Engineer: The target is a bacterial DUF1415 domain-containing protein.

Target sequence: MSSDEQIILDTERWLEKAVIGLNLCPFAKAVHVKKQVRYRVSDARNIDVLIEHLIKELELLSDADPGKIEMTLLIHPHVLGDFLAYNDFLEIADSVLEELNLNGIFQIASFHPQYQFEGSKPDDIDNYTNRSPYPTLHLLREDSIDKAVEAFPDADVIVDRNIATLRSMGHAGWKKLWE

Starting minibinder: MLKLLIKELKKYAIENTGSDDIKIYKLKKGYRFQIGDEIFRFKNNRLEKYNGDRWQQFPFLYFLFF

Analyst: Every structure and binding verdict here is a prediction from a modeled interface, not a measurement.

Engineer: Round 1 is R54S/F58H. Binder R54 rests against target L84 and forms a salt bridge with D88, while F58 grazes target F117 and E118. What happens?

Analyst: Predicted binding is much weaker. H58 gains a hydrogen bond to target E118, but S54 loses the bridge and the packing. Serine's short, uncharged side chain may be the cost, though the replacements aren't separated.

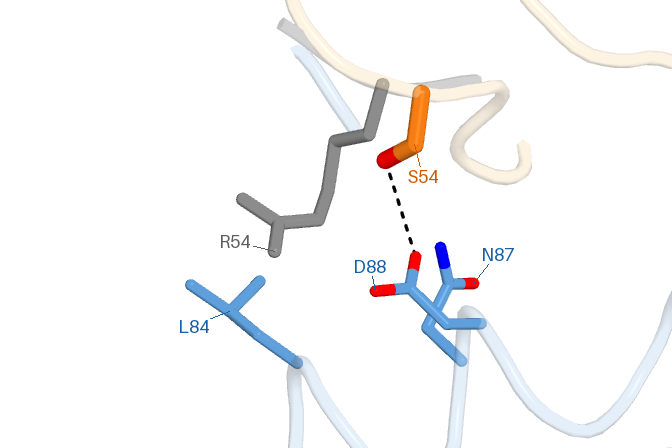
R54S near target L84, N87 and D88, with the old side chain gray, the new one orange and target residues blue. Each close-up shows one of several predicted models, with close polar atoms joined by dashes; a bond that most other predictions lack is treated as absent in the text.

Engineer: Round 2 is P59K, where the proline lies against target F117.

Analyst: The prediction is essentially unchanged, so the starting design remains the current lead. K59 keeps that contact and pairs with target D126, but also approaches the positive R167. Attraction and repulsion may cancel.

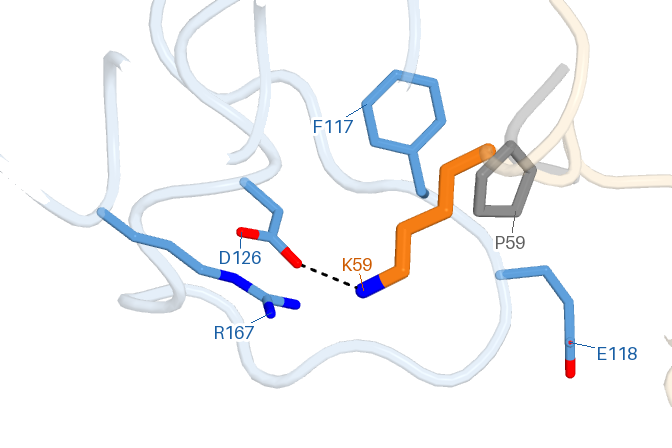
P59K with target F117, D126 and R167.

Engineer: What about L5A/L64N in round 3? Helical L5 has no lasting target contact, and loop residue L64 skims target F111 and H138.

Analyst: The pair is computed to be favorable and becomes the current lead. A5 makes no steady contact, while N64 settles against target F111. Binder Q57 trades hydrogen bonds to target S110 and Y115 for bonds to N87 and packing against L90. That rearrangement may help, but neither replacement can be credited alone.

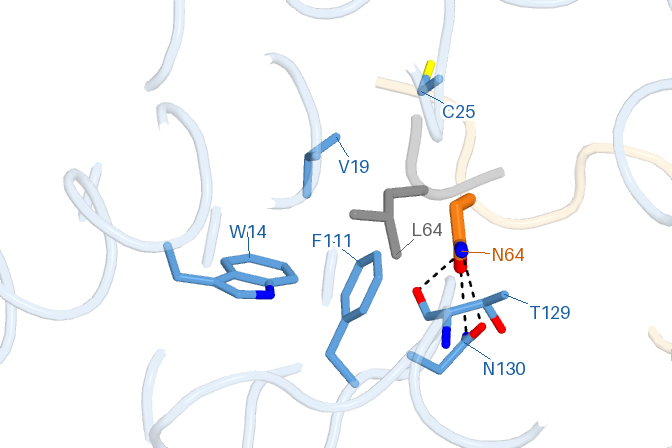
L64N with target F111, T129 and N130.

Engineer: Round 4 is L61V. This loop leucine lightly touches target A155 and V159.

Analyst: It comes out behind in the prediction. V61 is just as loosely engaged, and binder Q57 reverts to its earlier partners, suggesting an indirect effect on how the binder sits.

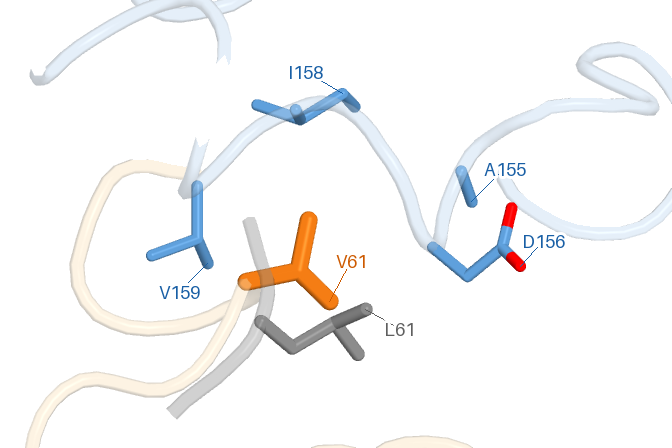
L61V with target A155, D156, I158 and V159.

Engineer: Round 5 combines Q56R/L61N/F66Y. Q56 hydrogen-bonds to the backbone of target Q116 and lies against E118, and L61 is peripheral. F66 fills a pocket lined by target W14, L15, V19, C25, A28, M71, L73 and H138.

Analyst: This is computed to be strongly unfavorable. R56 adds a salt bridge to target E118 and N61 grazes V159, but Y66 shifts out toward F27 and A148. The largely hydrophobic pocket plausibly resists a hydroxyl, though the other replacements may contribute.

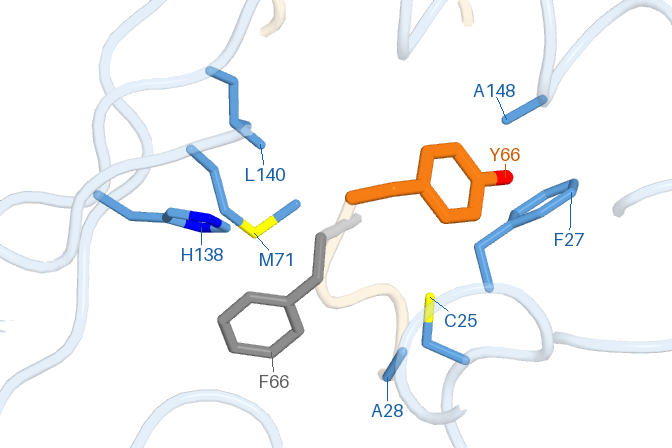
F66Y with target C25, F27, A28 and A148.

Engineer: In round 6, N51D/F63E, the asparagine starts against target E118 and the phenylalanine brushes N130.

Analyst: Predicted binding is weaker. E63 hydrogen-bonds to target S110, Y115 and N130, but D51 loses contact. Repulsion from target E118 could outweigh the new bonds.

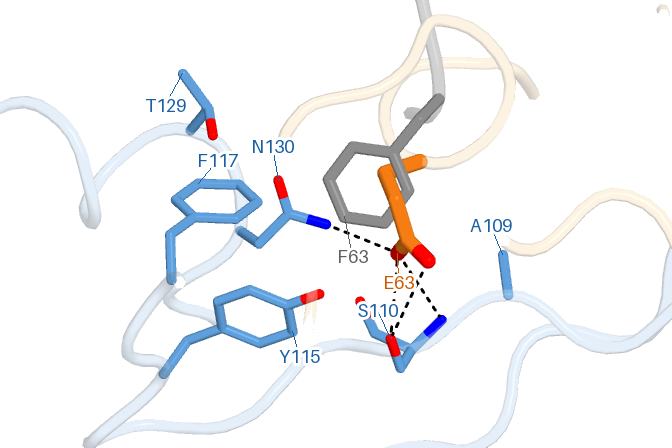
F63E with target S110, Y115 and N130.

Engineer: And K29L/L61V in round 7? K29 forms a salt bridge with target E98, and L61 skims A155 and V159.

Analyst: The pair falls behind in the prediction. L29 touches target E98 without pairing charges, although binder K43 picks up that bridge, and V61 meets target V159. L61V already trails alone, so K29L's share is unclear.

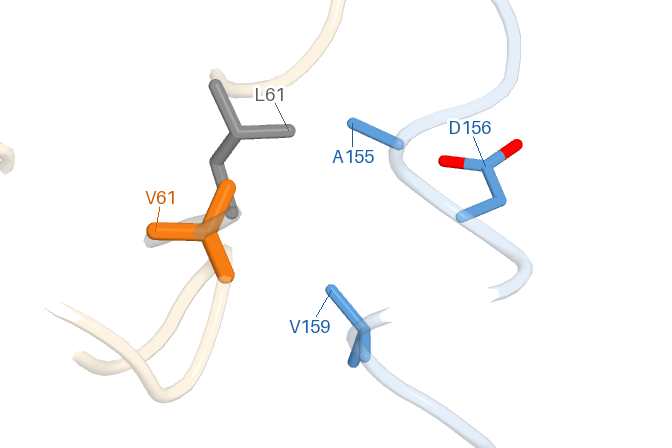
L61V with target A155, D156 and V159.

Engineer: Round 8 is F66R, replacing the phenylalanine in the target's hydrophobic pocket.

Analyst: Predicted binding is far weaker. R66 finds no stable partner. Burying a charge among nonpolar side chains is costly, and this lone replacement supports F66 as an anchor.

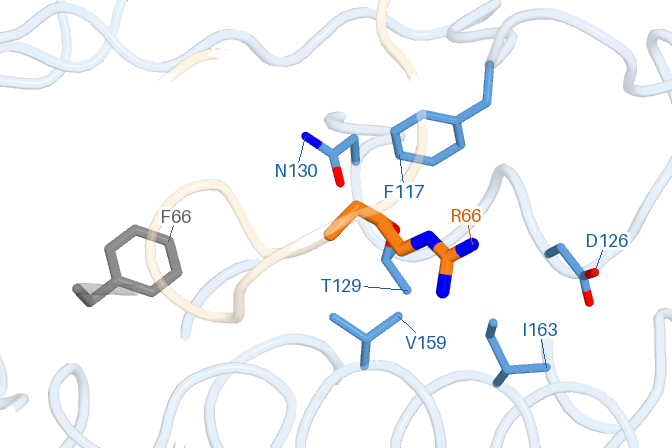
F66R, with the old binder overlaid on the new pose, near target F117, D126 and N130.

Engineer: Round 9 is Q56I/L61V. Q56 contacts target E118 and the Q116 backbone, while L61 sits loosely by A155 and V159.

Analyst: The combination is computed to be unfavorable. V61 reaches target V159, and I56 stays against E118 but has no polar group for the Q116 bond. That loss may matter, but L61V confounds the comparison.

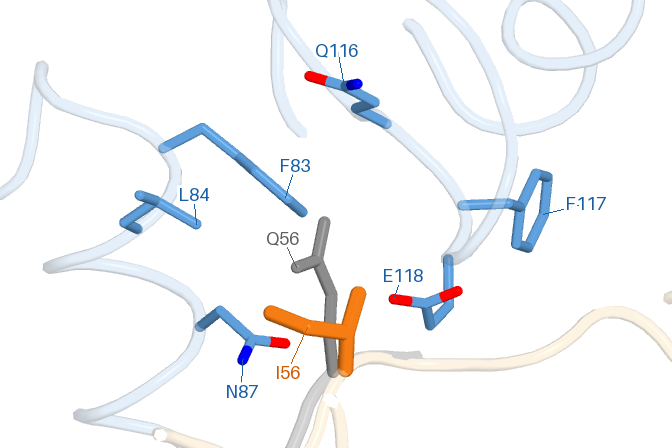
Q56I with target Q116, F117 and E118.

Engineer: How does R41Y/K49Y/F60Y fare in round 10? R41 and K49 form salt bridges with target E91 and E118 respectively, and F60 grazes V159.

Analyst: It comes out far behind in the prediction. The complex can't be modeled reliably, so the new contacts are unknown. Removing positive charges that face an acidic surface is a plausible cause.

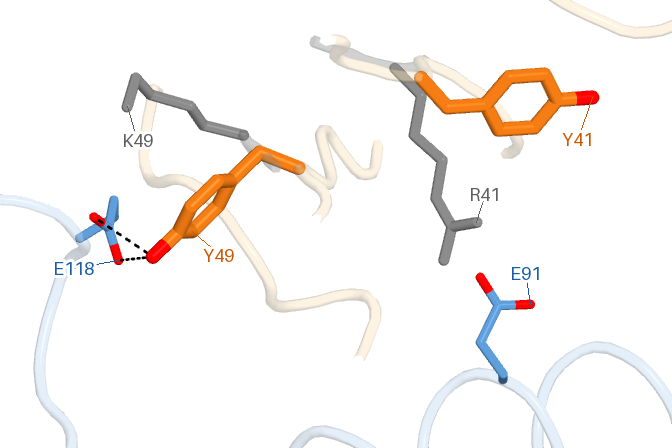
K49Y and R41Y with target E118 and E91.

Engineer: Round 11 is Q34E/Q56L/N64L. Q34 has no regular partner, Q56 bonds to the target's Q116 backbone, and N64 touches F111.

Analyst: The prediction shows weaker binding. E34 remains unengaged, L56 loses the Q116 bond, and L64 lies against target F27. Binder Q57 also lets go of target N87. The lost hydrogen bonds may explain it.

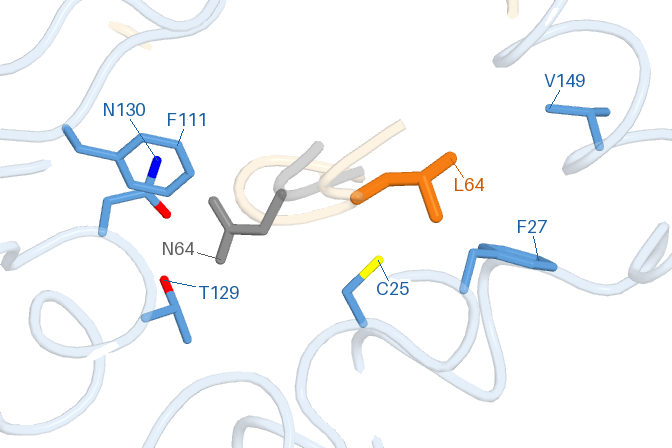
N64L with target F27, F111 and N130.

Engineer: Round 12 brings R41K/Q57S/L61Q. R41 pairs with target E91, and L61 skims A155 and V159. Q57 bonds to target N87 and E118 while nestling among L90, Y115 and F117.

Analyst: These are computed to be very unfavorable. K41 keeps the bridge and Q61 stays peripheral. S57 holds target Y115 and the E118 backbone but loses N87, L90 and F117. Serine may be too small for this site, though it isn't tested alone.

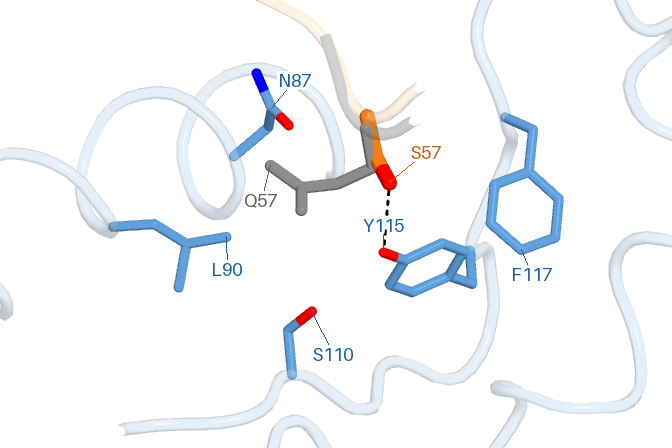
Q57S with target N87, L90, Y115 and F117.

Engineer: Round 13 is L4F/K11Y/L61D. In the first helix, L4 brushes target D156 and K11 pairs with D160. L61 lies near target A155 and V159.

Analyst: Binding is predicted to be much weaker. F4 gains packing against target V149 and D156, but Y11 loses the bridge and D61 only skims V159. Removing a positive charge and adding a negative one probably suits this acidic target helix poorly.

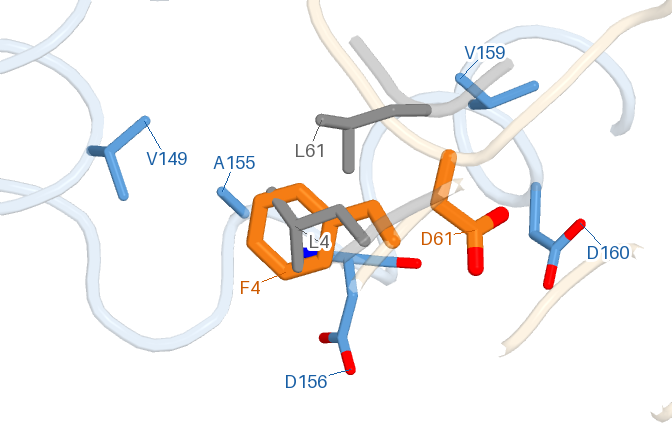
L61D and L4F with target V149, D156, V159 and D160.

Engineer: What does R46F/F58Y do in round 14? R46 lies along target L90, pairs with D94 and bonds to the I108 backbone. F58 grazes target F117.

Analyst: It comes out behind in the prediction. Y58 remains marginal, and F46 touches only target A109. A phenyl ring can't supply arginine's charge or hydrogen bonds, which is the likelier cost.

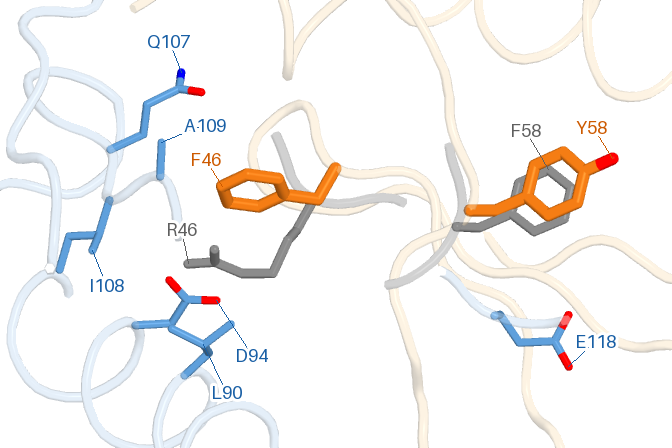
R46F and F58Y with target L90, D94, A109 and E118.

Engineer: Round 15 is K29N/Q57L. K29 pairs with target E98, and Q57 contacts N87, L90, Y115, F117 and E118.

Analyst: Predicted binding is weaker. N29 loses the bridge. L57 keeps the backbone bonds and much of the packing, but loses target F117 and the side-chain bond to N87. Either replacement could be responsible.

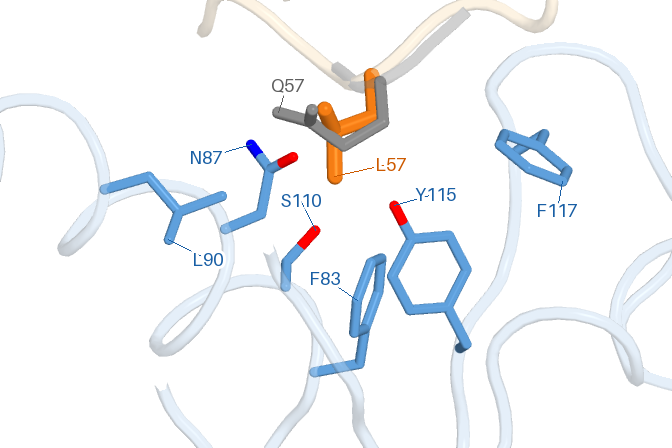
Q57L with target N87, L90, Y115 and F117.

Engineer: Round 16 is E8T/Y62G/F63E. E8 has no steady partner, Y62 skims target V159, and F63 brushes N130.

Analyst: This set comes out ahead in the prediction and is now the current lead. T8 stays unengaged, and G62 lies near target Q107 and A109. E63 rests against target A109 and hydrogen-bonds to S110 and N130, while binder K11 gains a bridge to target D156.

Glycine may let the loop seat the glutamate, and removing E8 may ease repulsion. F63E also appears in round 6, with the opposite outcome, so the accompanying replacements matter.

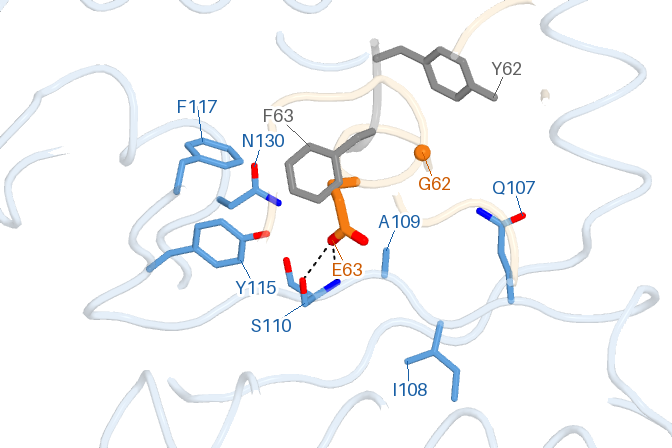
F63E and Y62G with target Q107, A109, S110 and N130.

Engineer: Round 17 applies L61V to this lead, where L61 lies against target A155 and I158.

Analyst: Predicted binding is stronger, and the current lead takes on V61. It fits against target A155, D156, I158 and V159. Binder Q57 regains its backbone bond to target N87, and binder F65 reaches target V149 and A155. The altered loop apparently seats valine in a way the round 4 loop does not.

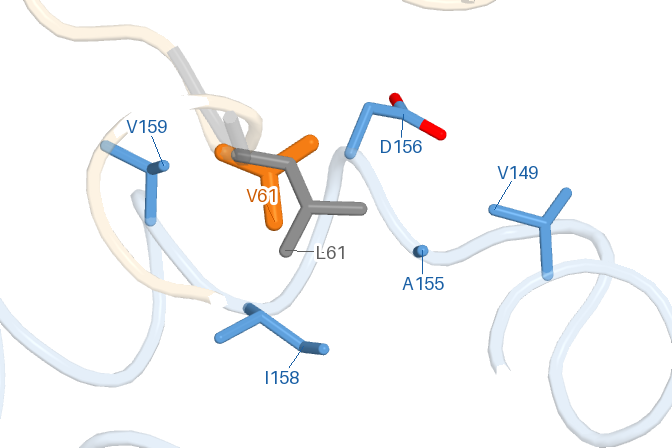
L61V with target A155, D156, I158 and V159.

Engineer: Round 18 is K49Y. The lysine lies against target E118 and forms a salt bridge with it.

Analyst: The replacement is computed to be unfavorable. Y49 still touches target E118 but can't pair with its charge, and binder N51, Q56 and Q57 lose contacts too. The bridge probably helps hold these strands in place.

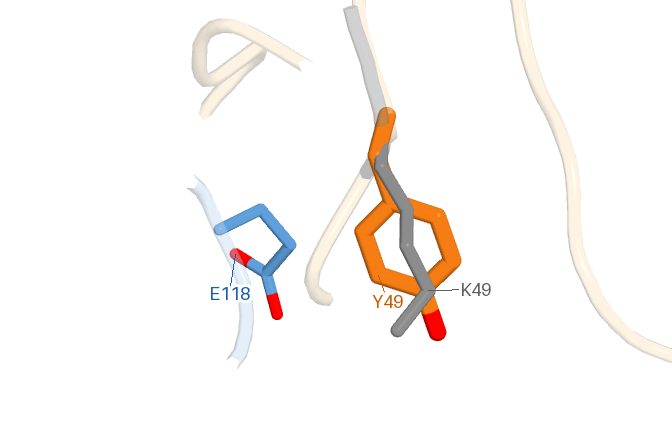
K49Y with target E118.

Engineer: Which design is best overall?

Analyst: The round 17 design, carrying L5A/E8T/L61V/Y62G/F63E/L64N. It comes out far ahead of the start in the prediction, with a confidently modeled interface.

Final sequence: MLKLAIKTLKKYAIENTGSDDIKIYKLKKGYRFQIGDEIFRFKNNRLEKYNGDRWQQFPFVGENFF

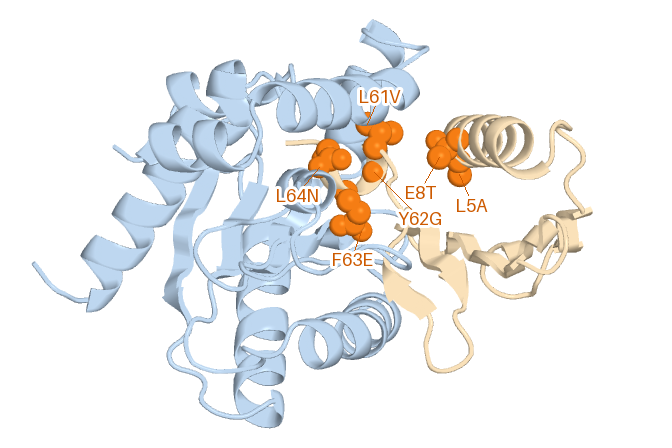
The final complex, with the target pale blue, the binder pale orange and side chains that differ from the start as orange spheres.

Engineer: What does this target want from a binder?

Analyst: The predictions favor phenylalanine at binder position 66 in the hydrophobic pocket, with F65 alongside. They favor positive side chains facing the target's acids, most clearly binder K49 at target E118. Combined replacements suggest the same for binder K11, K29, R41, R46 and R54, and support glutamines at 56 and 57 for hydrogen bonding and packing.

In the binder's terminal loop, the favored combination is compact V61, flexible G62, and polar E63 and N64 bonding around target S110 and N130. The predictions argue against a charge or hydroxyl in the pocket, against giving up salt bridges, and against assuming that a loop replacement behaves the same once its neighbors change.